The target is a winged helix DNA-binding domain-containing protein, or possibly one domain of it: MDELLLSKIRLAIVAELLASQWASFSELQKSVGTTNGNLSAHLGKLVEHAYVEEEKSFVDRRPHSRYRLTPLGRERMIAHVRSLQMLLEKEPQP

The starting design is a 90-residue minibinder: MTKEEVKKIIREMIKKLEEVKEYYKGRQEQVATLVQALINILKKFLKFIDEVPDDENVIEALEKEFGKEGIAIMLGITAKLIEIYERKKQ

Modelled complex:
Amino acid sequence: MDELLLSKIRLAIVAELLASQWASFSELQKSVGTTNGNLSAHLGKLVEHAYVEEEKSFVDRRPHSRYRLTPLGRERMIAHVRSLQMLLEKEPQP
Amino acid sequence: MTKEEVKKIIREMIKKLEEVKEYYKGRQEQVATLVQALINILKKFLKFIDEVPDDENVIEALEKEFGKEGIAIMLGITAKLIEIYERKKQ
């Protein structure tokens, strides 16, 4: 199991980016439903490990950040999902 | 395929995924989290399709907007999770 993706918040972020070319911070905040500080910390960890790419820019003189999966992040997410699926096929709930 | 046919298929997938999500809440939270994210992506597809002109190919528009490979991966995951759920709830 991928330790970075064991976090509920990081799993949600990476899963949301599966079929997104780019997503803004505010788009991820709406879909993941956590505090700005918590989202920022988790995105930072994903960027640090190269699962997610951050692009910083300015829109109307305001900072703007957008995010997408890297090839590594996509590969790791696919592997993680396969592990979850195998777990479900083998482990009935008591 | 028409816009309405594609939207109907997407709505049916969302409905089934809502069942999958409810089944795994409290049992396997990682799966419930993943399923909710898949639902969110499909809802974004519905909103996008409403903006596609009627004379354009909806599938090509989705692929251009969201990425063909990403769509295929997401749909493959969705199909497999629904398949597993249908066998388990039996």

The site is largely helical. Binder helix 2 lies against target residues L5 to E16 and reaches across to H80, V81, L84 and L88. Binder helix 4 follows the target from R74 to E89. Much of this surface is nonpolar, with target E16 and E89 offering salt bridges. All structures and outcomes here come from a structural model, so they are plausible predictions that have not been checked by experiment.

## Trial 1: T33D

Binder T33, in helix 2, rests against target K8, L11 and A12. Changing it to aspartate is predicted to be very harmful. The model finds no reliable placement for the binder, probably because burying a carboxylate beside L11 and A12 costs more than nearby K8 can repay.

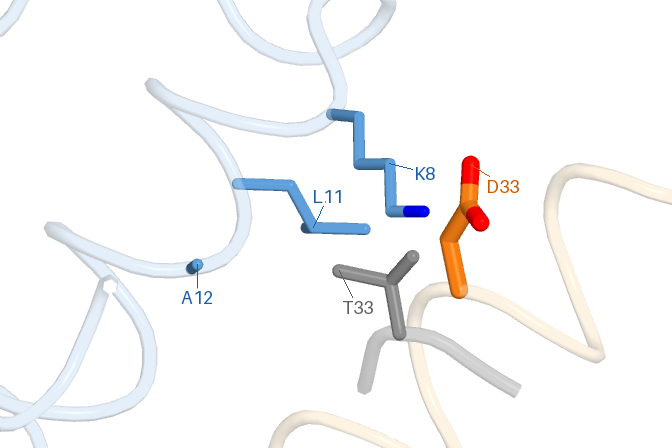
T33D beside target K8, L11 and A12, with the old side chain gray, the new one orange and target residues blue. Dashes in these pictures mark polar contacts in a single prediction; the text follows the consensus of the predictions, so the two can differ.

## Trial 2: Q30D

Binder Q30, in helix 2, hydrogen bonds to target H80 and the backbone of L5 and L6, and touches L6, L11 and L84. With aspartate here, the design is far less likely to bind, by the model. No dependable complex emerges. The shorter, charged side chain presumably cannot replace glutamine's reach or its hydrogen bond donor.

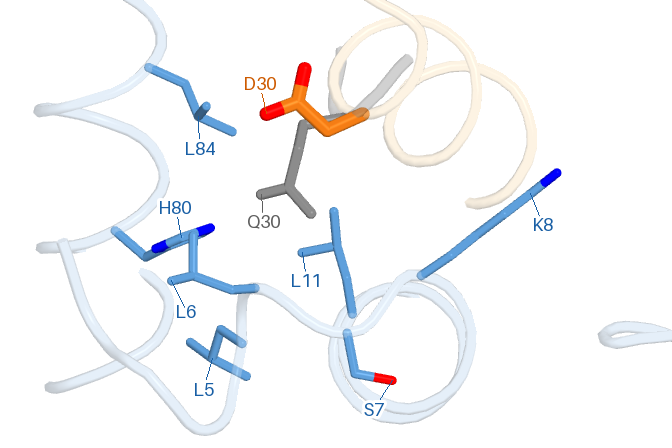
Q30D overlaid on the earlier pose, near target L5, L6, L11, H80 and L84.

## Trial 3: I73T

In helix 4, binder I73 contacts target R74 and I78. Threonine is predicted to be very helpful, and this design becomes the running best. T73 keeps only the I78 contact. A smaller, more polar residue may sit better near charged R74, though the contacts alone do not explain so large a gain.

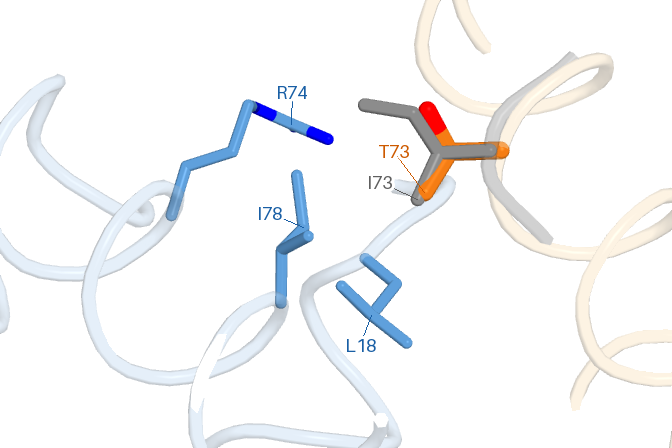
I73T with target L18, R74 and I78.

## Trial 4: V31S

Serine replaces binder V31, which meets target L88 from helix 2. By the model, binding becomes much less likely. The serine still touches L88, but binder I41 loses target A19, and binder K80 loses its salt bridge to target E89. Valine's nonpolar bulk may help seat both helices.

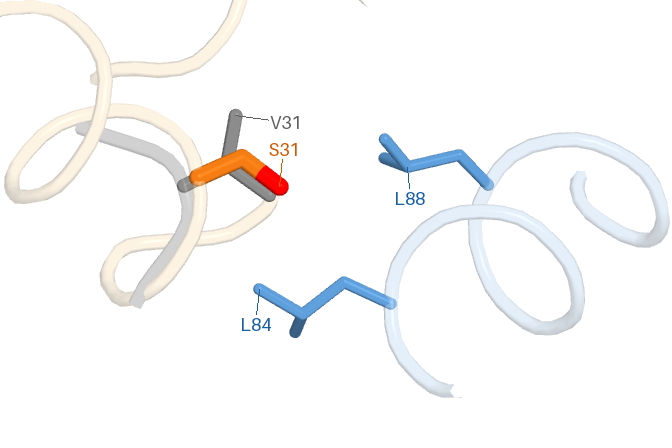
V31S with target L84 and L88.

## Trial 5: L81I

Binder L81, in helix 4, only grazes target Q85 and L88. Its mutation to isoleucine is predicted to be strongly harmful, leaving the binding mode uncertain. Such light contacts do not account for this; branching closer to the backbone may disturb the binder's own helix packing.

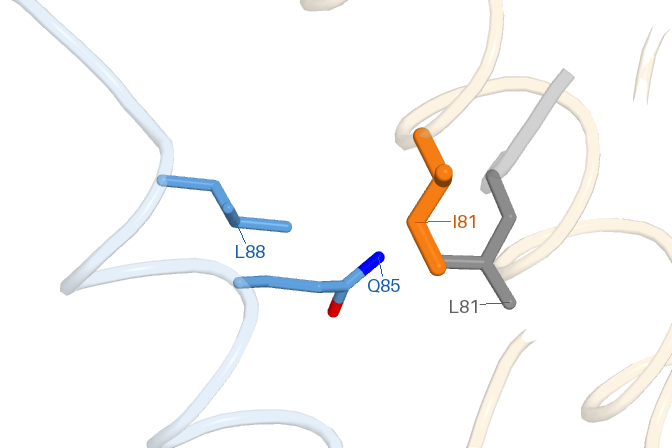
L81I with target Q85 and L88.

## Trial 6: A37R

Binder A37, in helix 2, sits against target A15 and E16. Arginine makes the design far less likely to bind, by the model. No convincing arrangement is found, suggesting that the helices approach too closely for a long side chain, even one whose charge complements E16.

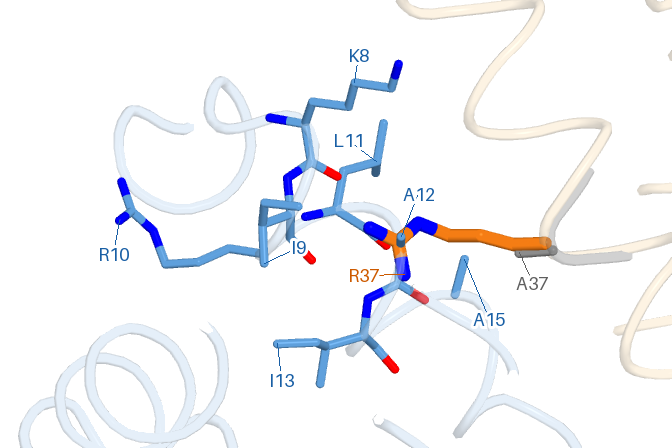
A37R overlaid on the earlier pose, near target K8, L11, A12 and A15.

## Trial 7: Y23F

Binder Y23, in helix 1, has no consistent contact with the target. Removing its hydroxyl to give phenylalanine is predicted to be helpful, and Y23F joins I73T in the running best. F23 rests on target P94, and binder K88 gains a hydrogen bond to the backbone of target E89. The less polar ring plausibly suits proline and helps settle the target's tail.

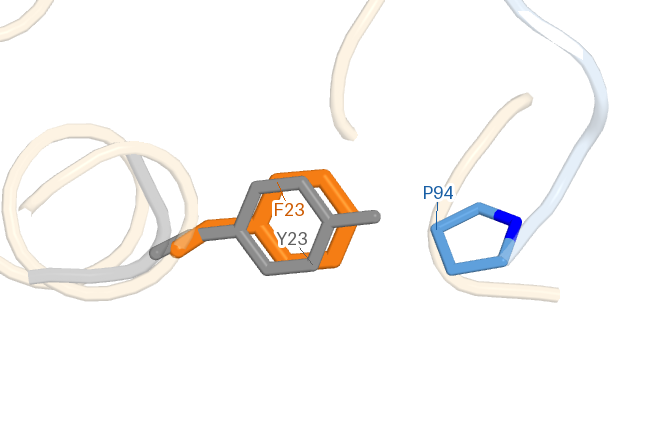
Y23F with target P94.

## Trial 8: F66Y

This mutation adds a hydroxyl to binder F66, in helix 3, which brushes target A19, S20 and Q21. The model makes the result much less likely to bind. Y66 leans on A19, while binder K88 loses its bond to the target E89 backbone. The hydroxyl may be awkward to accommodate, shifting the binder.

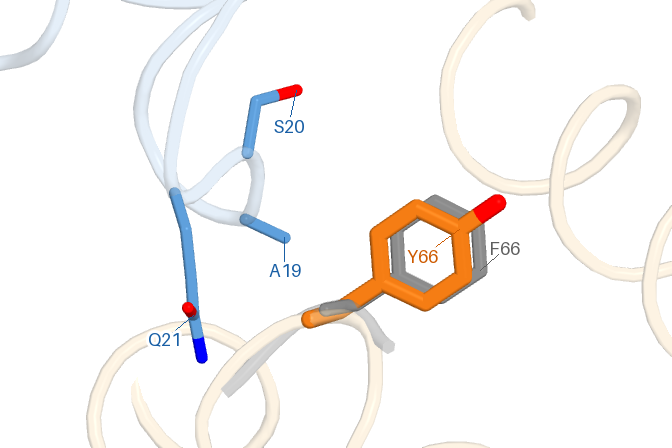
F66Y with target A19, S20 and Q21.

## Trial 9: G70R

Binder G70, in helix 4, makes only faint contact with target L18, A19 and R74. Arginine here is predicted to be very harmful. The binder can no longer be placed reliably. Glycine probably allows a close approach that a bulky side chain blocks, so sparse contact need not mean spare room.

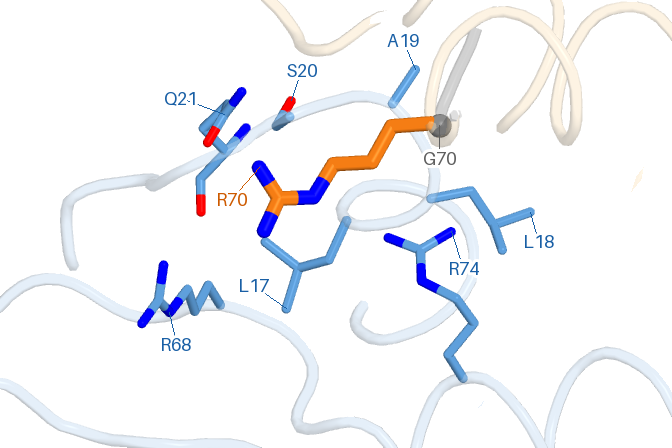
G70R overlaid on the earlier pose, near target L18, A19, R68 and R74.

## Trial 10: K88L

Binder K88, near the end of helix 4, hydrogen bonds to the backbone of target L88, E89 and E91. With leucine instead, binding is far less likely, by the model. The leucine touches target P92, but its side chain cannot donate those bonds. Binder F23 and L34 also lose target P94 and V81, respectively, and binder K80 loses its salt bridge. Lysine seems to hold the end of the target helix in position.

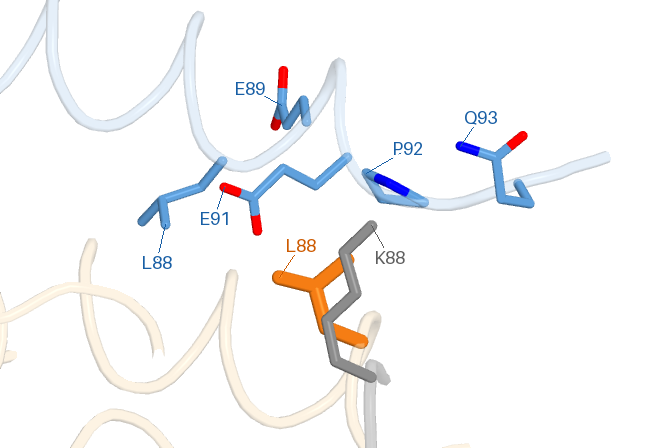
K88L with target L88, E89, E91, P92 and Q93.

## Trial 11: K88M

Methionine now replaces the same binder lysine, with its bonds to the backbone of target L88, E89 and E91. The mutation is predicted to be harmful, though less so than leucine. M88 scarcely reaches target L88. Binder F45 and E69 pick up target A19 and R74, but binder F23, Q28 and L34 lose their respective contacts with target P94, E91 and V81. Since methionine approximates lysine's shape, the missing amine is the likely problem.

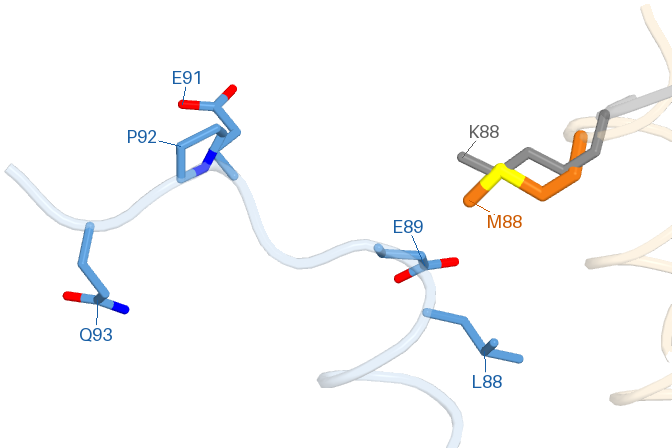
K88M with target L88, E89, E91, P92 and Q93.

## Trial 12: I84V

Binder I84, in helix 4, lies against target Q85 and E89. Shortening it to valine leaves the design much less likely to bind, by the model. V84 touches target Q85 and L88. Despite new packing elsewhere, binder K80 and K88 both lose their polar links to target E89, and binder L34 moves from target V81 to M77. Isoleucine's extra carbon may set how the helices align.

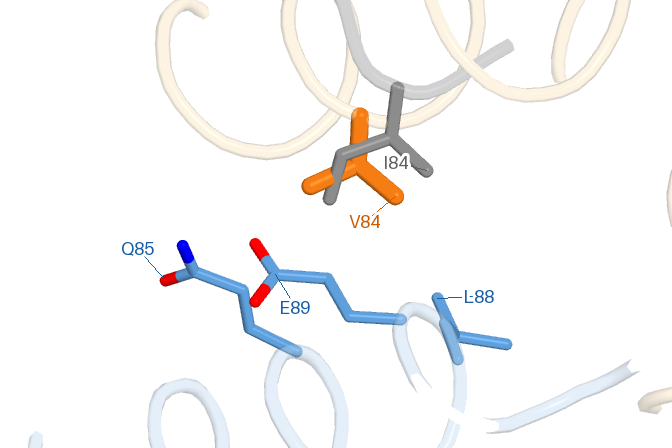
I84V with target Q85, L88 and E89.

## Trial 13: L34I

From helix 2, binder L34 reaches target V81. Swapping it for isoleucine is predicted to be highly harmful, and no trustworthy pose results. The two residues have the same size and similar hydrophobicity, so this spot probably depends on leucine's shape.

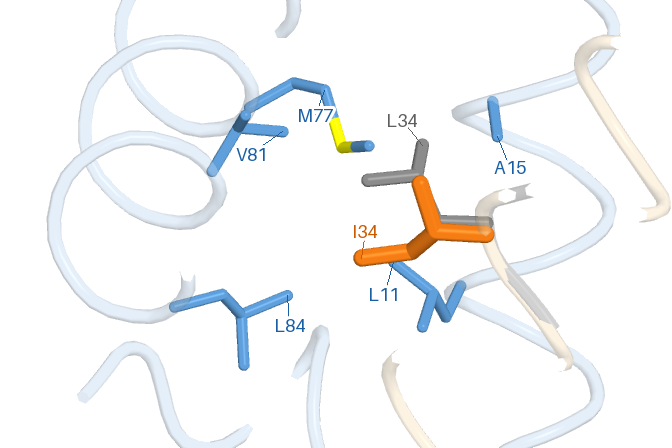
L34I overlaid on the earlier pose, near target L11, A15, M77, V81 and L84.

## Trial 14: K44N

Asparagine replaces binder K44, which forms a salt bridge from helix 2 to target E16. By the model, this design is far less likely to bind. Its position on the target is unresolved. Being short and neutral, asparagine presumably gives up an important charge pairing.

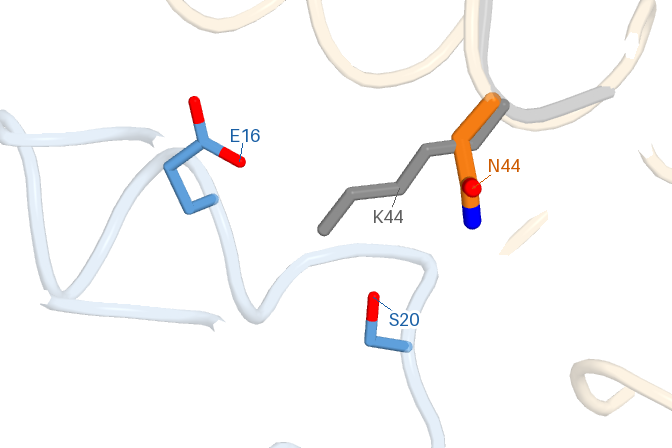
K44N overlaid on the earlier pose, near target E16 and S20.

## Trial 15: I41H

Binder I41, in helix 2, touches target E16 and A19. Histidine is predicted to be helpful and is carried into the running best with I73T and Y23F. H41 keeps both contacts and adds hydrogen bonds to the backbone of target A15 and E16, while the backbone of binder R87 gains one to target Q93. The ring likely helps by combining packing with polar bonding.

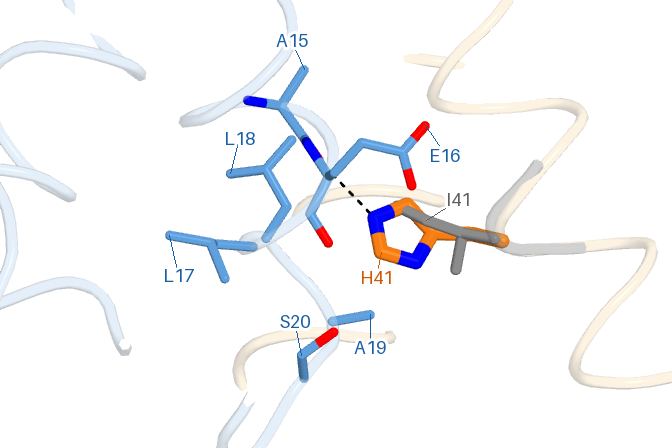
I41H with target A15 through S20.

## Trial 16: G67S

Binder G67, in the loop before helix 4, lightly touches target Q21. Serine is predicted to be harmless but offers no clear gain, so it is not kept. S67 contacts target A19 and forms a backbone-to-backbone hydrogen bond with it. Binder F45 also reaches A19, and the binder F66 backbone bonds to target Q21. Losing glycine's backbone freedom may offset these additions.

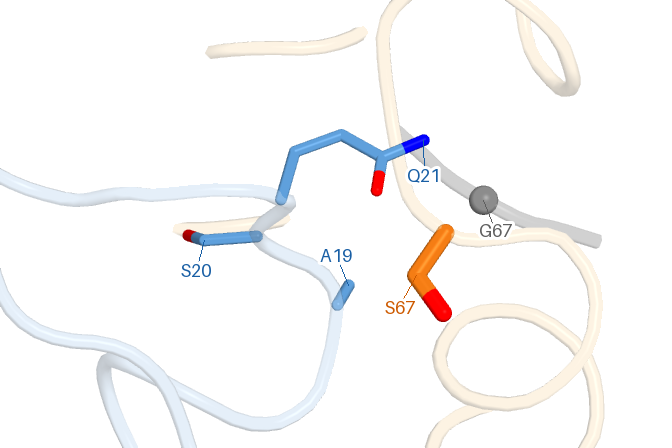
G67S with target A19, S20 and Q21.

## Trial 17: K80L

Binder K80, in helix 4, lies along target Q85 and forms a salt bridge with E89. With leucine, the design is about as likely to bind, by the model, and the running best stands. L80 keeps the Q85 contact, binder L34 shifts from target V81 to M77, and binder I84 loses target E89. The salt bridge appears dispensable, perhaps because binder R87 also pairs with E89.

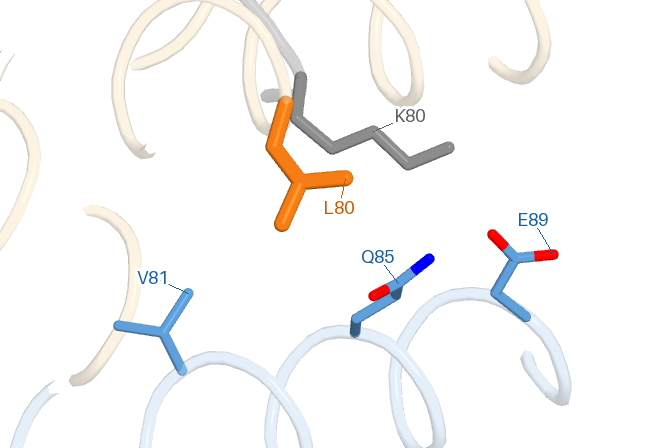
K80L with target V81, Q85 and E89.

## The resulting design

The overall best carries Y23F, I41H and I73T and is, by the model, far more likely to bind than the start, with a confidently predicted interface: MTKEEVKKIIREMIKKLEEVKEFYKGRQEQVATLVQALINHLKKFLKFIDEVPDDENVIEALEKEFGKEGIATMLGITAKLIEIYERKKQ

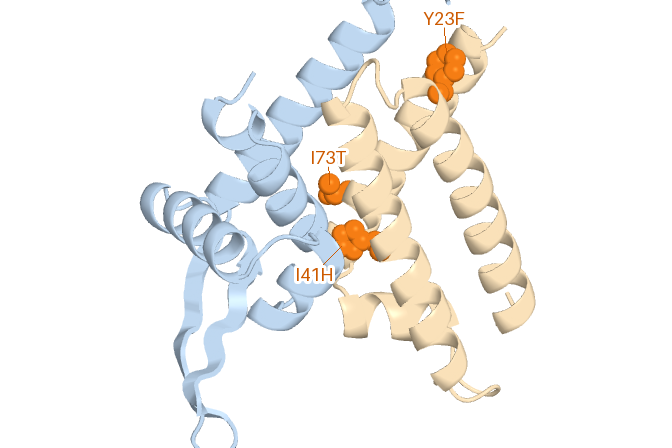
The final complex, with the target pale blue, the binder pale orange and the side chains that differ from the start as orange spheres.

On binder helix 2, the predictions favor glutamine at 30 to bond with target H80 and the L5 and L6 backbone, followed by closely fitted T33, V31, L34 and a small A37 against the mostly nonpolar surface. Around target E16, they favor histidine at binder position 41 for backbone hydrogen bonds and lysine at 44 for a salt bridge. Binder N40 also bonds there, though it is untested.

On binder helix 4, they favor glycine at 70, threonine at 73 against target I78, leucine at 81 and isoleucine at 84. Binder I77 and R87, both untested, meet target V81 and E89. Toward the target's tail, the model prefers lysine at binder position 88 to bond to the backbone and phenylalanine at 23 against target P94. Binder positions 67 and 80 tolerate serine and leucine, respectively.

The predictions argue against aspartate at binder positions 30 and 33, arginine at 37 and 70, serine at 31, tyrosine at 66, and removing the amine at 44 or 88. Even conservative swaps at 34, 81 and 84 are predicted to be very harmful, which suggests that exact side chain shape matters there as well as hydrophobicity.